Scientist: The site on our target, a Rap1a immunity protein domain-containing protein from Enterobacteriaceae, is a hydrophobic helical surface bordered by charged side chains and a tyrosine-bearing loop. How can a 94-residue minibinder cover the oily part while suiting its polar edges?

The target sequence is MIRFTAMAITALISFGAHADYYGGEDLAKWSDALMRAKANTAVETDYADIGKLRGLAIGVHDIFEGTLVCSPDNATNGQIVDTVVVYVRNHPEKRTENASRLAYEALSTAYPCKK

The starting binder is SLQELFDLLKELAKLVKEWKDIQEENAKDEEKKKENAAKDAKVRKEIKEVAAKIKKLMKELKASGIDIDFLEQIFKLMVELLGGPMAAEVMASN

Colleague: It uses helices 1 and 3. Binder F6, L9 and A13 lie against target I63 or F64, while binder F70, I74, L77, M78 and L81 form a hydrophobic strip alongside them. All structures and outcomes here are computed predictions, with no confirmation by experiment. Each variant is compared with the baseline, the best design so far.

Scientist: Binder Q73 rests against target Y21 and Y22. What does Q73E do?

Colleague: Predicted affinity is essentially unchanged, so the baseline stays. The glutamate hydrogen-bonds to target N98, S100 and the Y22 backbone. Those bonds may only repay the cost of drawing a charge out of water.

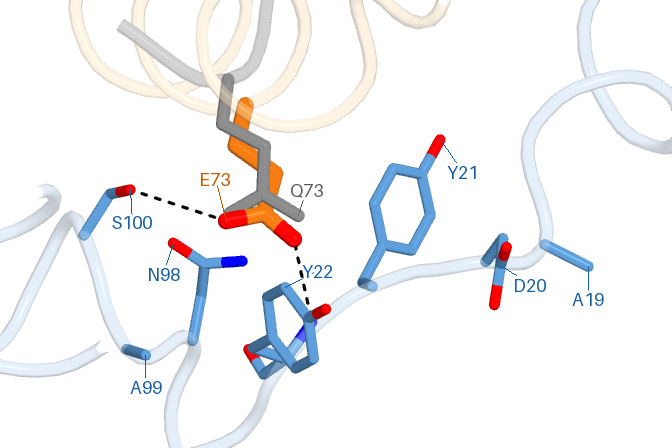
Q73E near target Y21, Y22, N98 and S100, with the old side chain gray, the new one orange and target residues blue. Each close-up shows one of several predicted models, with close polar atoms joined by dashes; some don't hold up in repeat predictions, and the text doesn't count them.

Scientist: What about K20R, I74E and L81A together?

Colleague: Binder K20 grazes target L68, I74 sits on target V60, I63 and F64, and L81 meets target F64 and Y104. Predicted affinity falls sharply, and no reliable arrangement of the complex emerges. Burying a carboxylate and shortening the leucine could both be costly.

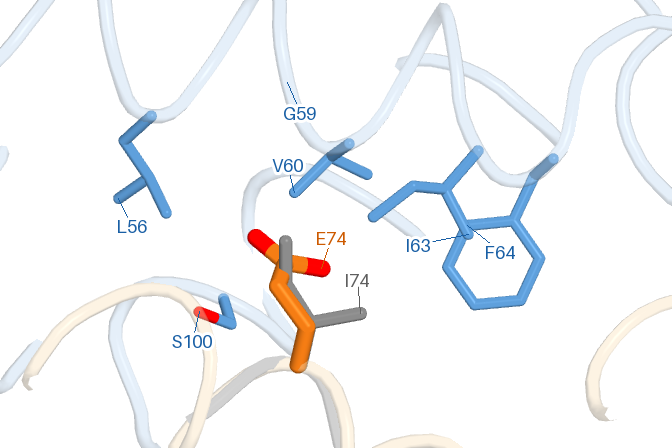
I74E overlaid on the baseline pose, among target V60, I63 and F64.

Scientist: Binder K17 lies along target T67 and L68, and F70 against target Y22, K52, G55 and L56. How do K17H and F70Y fare with Q73K, beside the target's tyrosines?

Colleague: The combination is computed to be unfavorable. The histidine and tyrosine hydrogen-bond to the backbones of target T67 and V60, respectively, but the tyrosine retains only L56 of its former neighbors, and the lysine just brushes target N98 and S100. Losing hold of the tyrosine loop may outweigh the new bonds.

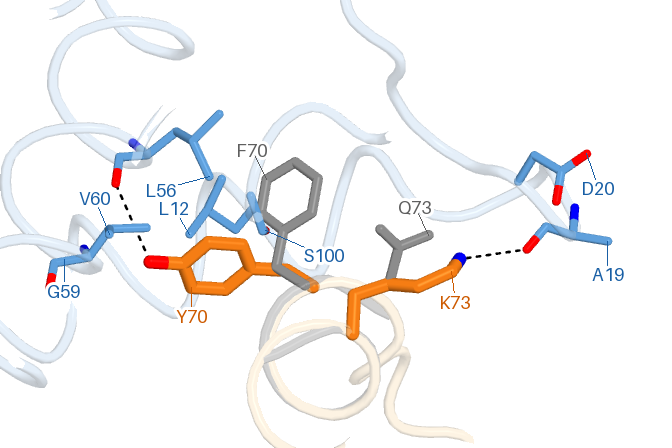
F70Y and Q73K near target L56, V60 and S100, with the old binder overlaid on the new pose.

Scientist: And A13H, Q73W and L77Y?

Colleague: Binder A13 touches target F64, Q73 the tyrosine loop, and L77 target F64, R101 and Y104. Predicted affinity is much lower, with no trustworthy pose to inspect. Each side chain grows, so crowding is a plausible cause.

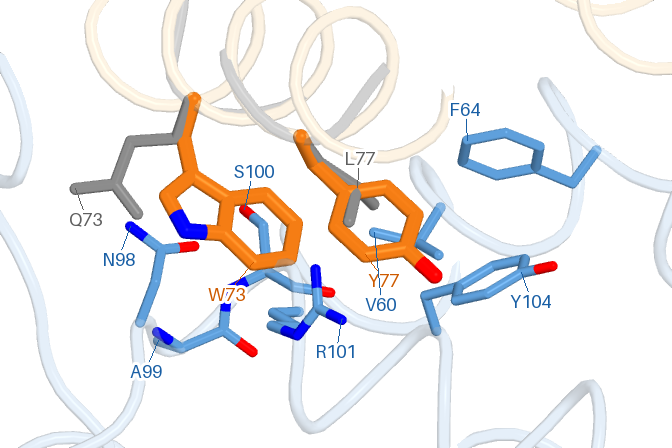
Q73W and L77Y overlaid on the baseline pose, near target F64, S100, R101 and Y104.

Scientist: Suppose A13Q changes that contact with target F64, while F70D and Q73Y replace the residues against target Y22.

Colleague: That is computed to be strongly unfavorable. The glutamine hydrogen-bonds to target T67 and L68, and the tyrosine meets target Y21 and N98, but the aspartate finds no lasting partner. A charge may be poorly suited to the surface around target L56, though its effect is not isolated.

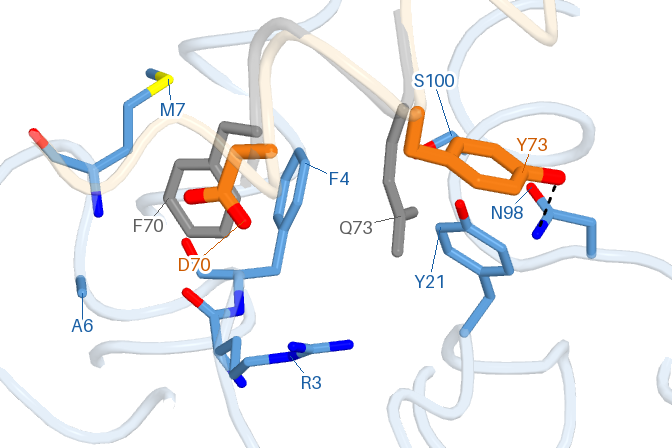
Q73Y and F70D with target F4, M7, Y21 and N98, the old binder overlaid on the new pose.

Scientist: Binder E24 forms a salt bridge with target K115. What happens with E24D?

Colleague: Predicted affinity holds steady. The shorter acid still makes the bridge, suggesting that this edge accommodates either length.

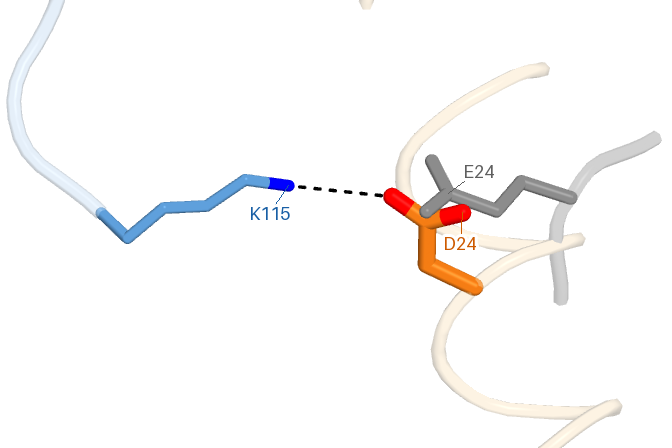
E24D beside target K115.

Scientist: Binder K10 leans on target I63. How does K10F compare?

Colleague: Predicted affinity falls. The phenylalanine also touches I63, so the contacts offer no clear explanation. A hydrophobic neighbor does not guarantee that an aromatic ring helps.

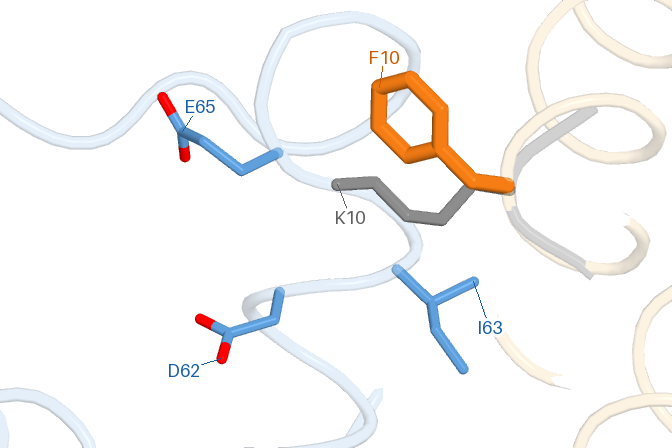
K10F beside target D62, I63 and E65.

Scientist: What comes of F70A, E80S and N94S?

Colleague: Binder F70 covers the patch around target L56, E80 forms a salt bridge with target R101, and N94 has no stable contact. There is little change in predicted affinity. The alanine's backbone hydrogen-bonds to target S100, binder S80 to target R101, and binder D69 to the target Y22 backbone. These bonds may compensate for the missing ring.

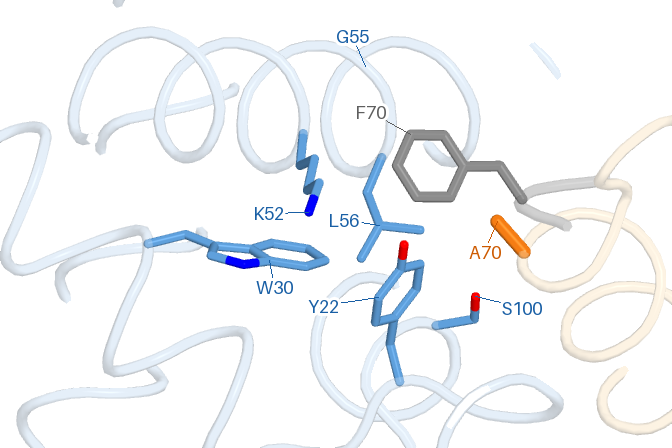
F70A among target Y22, K52, L56 and S100.

Scientist: Binder D69 only grazes target Y21, whereas I74 and L81 both reach target F64. What of D69W, I74M and L81A?

Colleague: This variant has lower predicted affinity. The tryptophan meets target Y22, but the methionine keeps target V60 and I63 without F64, and the alanine loses contact altogether. Binder A13 also leaves target F64, so poorer coverage of that ring may be responsible.

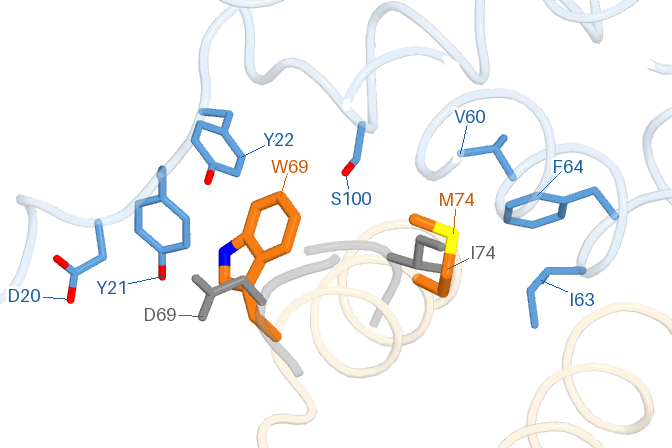
I74M and D69W with target Y21, Y22, V60, I63 and F64.

Scientist: Binder L77, M78 and L81 all touch that same ring. How do L77N, M78W and L81F affect things?

Colleague: Predicted affinity falls steeply, and the binder cannot be placed with confidence. A polar amide and larger aromatics may disrupt the close hydrophobic fit, but their shares cannot be separated.

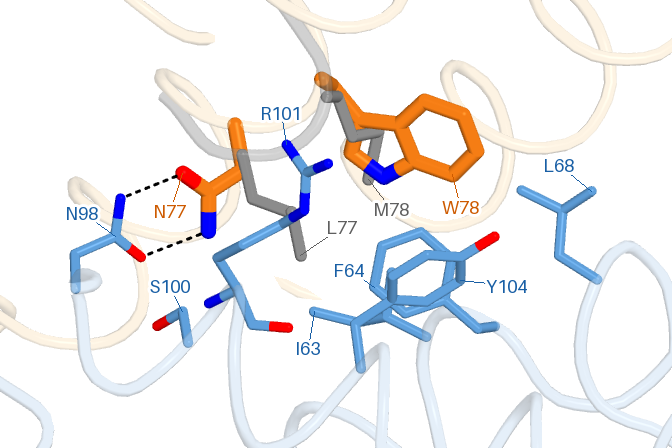
L77N and M78W near target I63, F64, R101 and Y104.

Scientist: What about D21S, E24R and I74F?

Colleague: Binder D21 has no regular partner, E24 pairs with target K115, and I74 occupies the hydrophobic center. Predicted affinity stays about level, so the starting design remains the baseline. The arginine puts positive charge near K115, while the phenylalanine spreads across target L56, G59, V60, I63 and S100. Broader packing might offset repulsion, or neither may matter much.

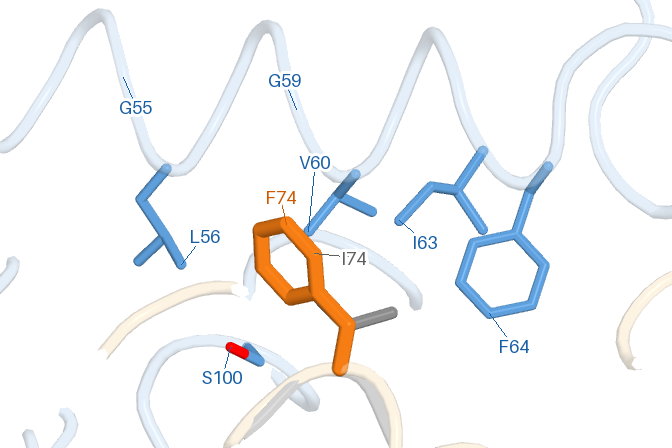
I74F among target L56, G59, V60, I63 and S100.

Scientist: And M78A alone, where the methionine touches target F64?

Colleague: Predicted affinity rises, and this becomes the baseline. Alanine still reaches F64, while binder K20 settles against target L68 and the backbone of binder Q73 hydrogen-bonds to target S100. Removing bulk probably lets the helices seat better.

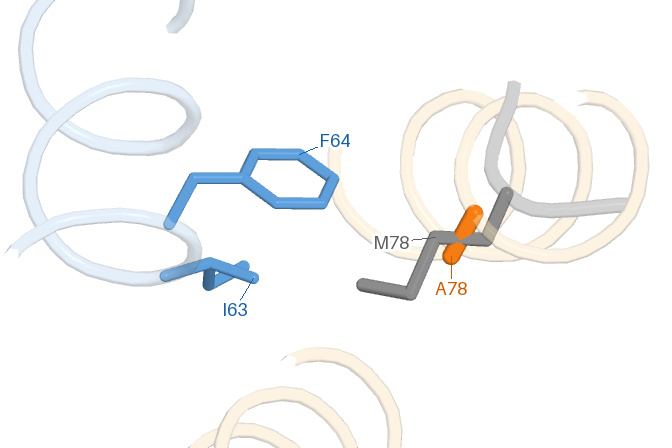
M78A beside target I63 and F64.

Scientist: With that carried forward, what does E80A do at the salt bridge to target R101?

Colleague: It is computed to be roughly neutral and is not kept. Alanine scarcely reaches R101, suggesting the bridge contributes little, as is common for charge pairs exposed to water.

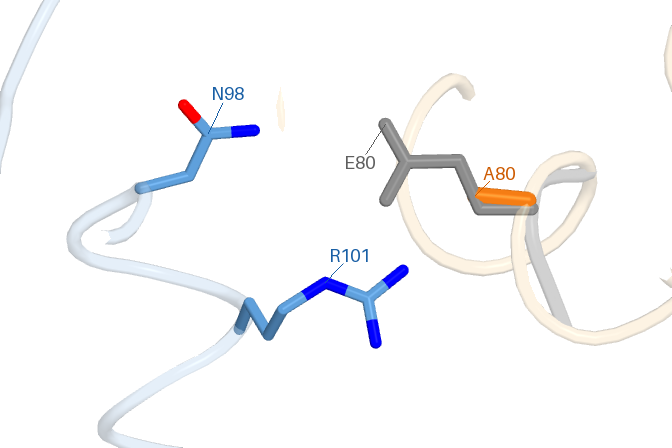
E80A near target N98 and R101.

Scientist: Binder K76 now just skims target Y21. How does K76L fare?

Colleague: Predicted affinity hardly moves, and the baseline stands. Leucine makes no persistent contact, so it presumably buries little of its hydrophobic surface against the target.

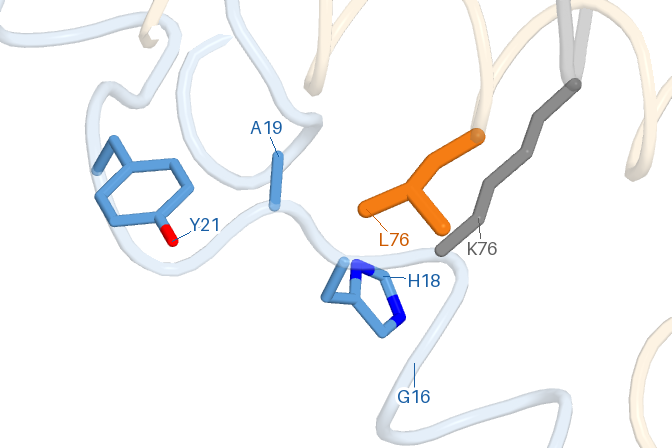
K76L near target H18, A19 and Y21.

Scientist: What happens with Q73D, K76N and G84Q?

Colleague: In this baseline, binder Q73 hydrogen-bonds to target Y22 and S100, K76 skims target Y21, and G84 sits in a loop without steady contact. The set is computed to be favorable and is carried forward. The aspartate hydrogen-bonds to the backbones of both Y21 and Y22, despite the nearby negative charge of target D20. The asparagine touches target H18 and bonds to the target A19 backbone, while the glutamine stays unengaged. Short polar side chains may fit this loop well, although no single substitution can take the credit.

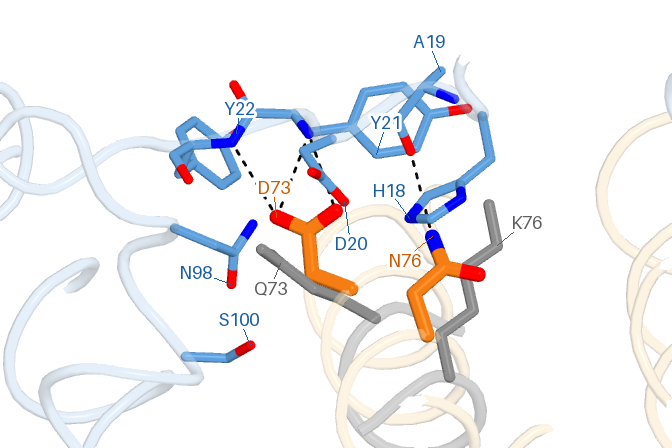
Q73D and K76N beside target H18, A19, D20, Y21 and Y22.

Scientist: How about I47T, F70I and E80A?

Colleague: Binder I47, in helix 2, has no stable target contact. F70 now touches target Y22, W30, K52, G55 and L56, and E80 pairs with target R101 but also lies near target D20. Predicted affinity is higher, making this the baseline. Isoleucine keeps the ring's partners except W30, and alanine gives up the salt bridge. Relief of repulsion from D20 might contribute, but E80A alone is neutral in the earlier background, so the source of the gain is uncertain.

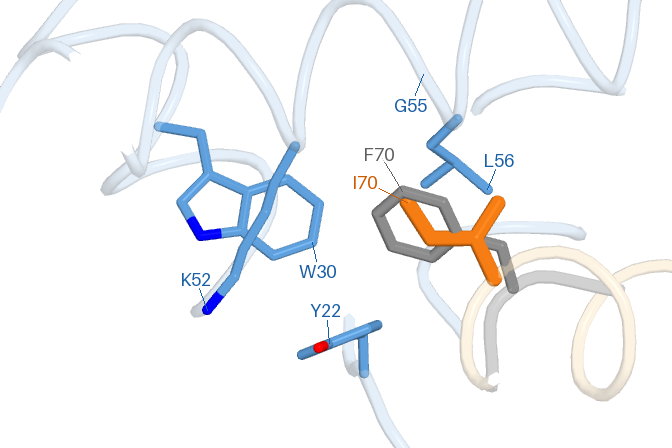
F70I among target Y22, W30, K52, G55 and L56.

Scientist: What do K17N, D69M and L81Y do?

Colleague: Binder K17 contacts target T67 and L68, D69 now rests on target Y21 and Y22, and L81 spans target F64 and Y104. The result is a far lower predicted affinity. Asparagine keeps the lysine's partners, methionine shifts to target D20 and Y22, and tyrosine retains Y104 but loses F64. Binder I74 regains F64, so the trouble may lie in the local fit at position 81, though the other substitutions could contribute.

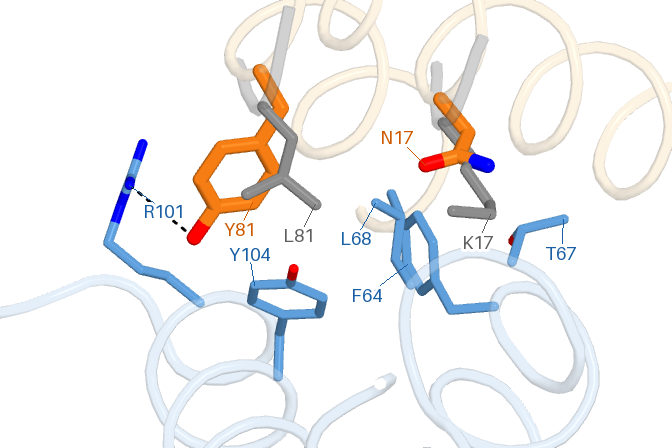
L81Y and K17N near target F64, T67, L68 and Y104.

Scientist: And D7N, I70M and D73E? Binder D7 has no lasting contact, I70 covers the patch around target L56, and D73 bonds to the tyrosine loop's backbone.

Colleague: Predicted affinity falls. The asparagine remains unengaged, methionine trades target G55 for W30, and glutamate bonds to target S100 while leaving the loop. Its extra length may spoil the backbone hydrogen bonds, which would fit Q73E bringing no gain.

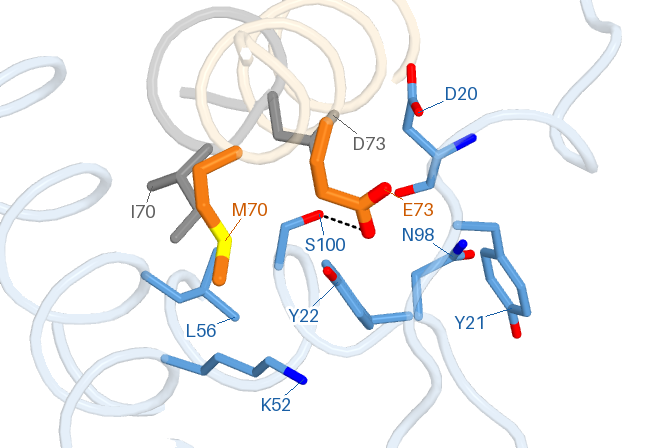
D73E and I70M with target Y21, Y22, K52, L56 and S100.

Scientist: Which design comes out best overall?

Colleague: The one carrying I47T, F70I, Q73D, K76N, M78A, E80A and G84Q. Its predicted affinity is much higher than the starting binder's, and its interface is modelled with confidence.

Its sequence is SLQELFDLLKELAKLVKEWKDIQEENAKDEEKKKENAAKDAKVRKETKEVAAKIKKLMKELKASGIDIDILEDIFNLAVALLGQPMAAEVMASN

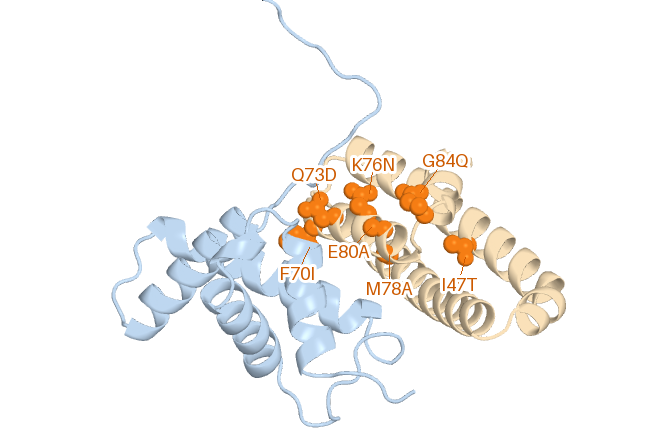
The whole final complex, with the target pale blue, the binder pale orange and side chains that differ from the start as orange spheres.

Scientist: So what does this target want from a binder?

Colleague: The predictions favor a closely fitted hydrophobic face over target V60, I63, F64 and Y104, supplied by binder F6, L9, I74, L77 and L81, with small alanines at 13 and 78. Only M78A shows a gain in isolation. Binder position 74 also tolerates phenylalanine, and position 70 accepts isoleucine or alanine, each alongside other substitutions. At the target's D20 to Y22 loop, the predictions favor short hydrogen-bonding residues, binder D73 and N76, while the salt bridges from binder positions 24 and 80 appear dispensable.

They disfavor phenylalanine at binder position 10. On the less certain evidence of combined substitutions, they also argue against acids at 70 or 74, added bulk at 13, 73 or 78, and replacing the leucines at 77 and 81.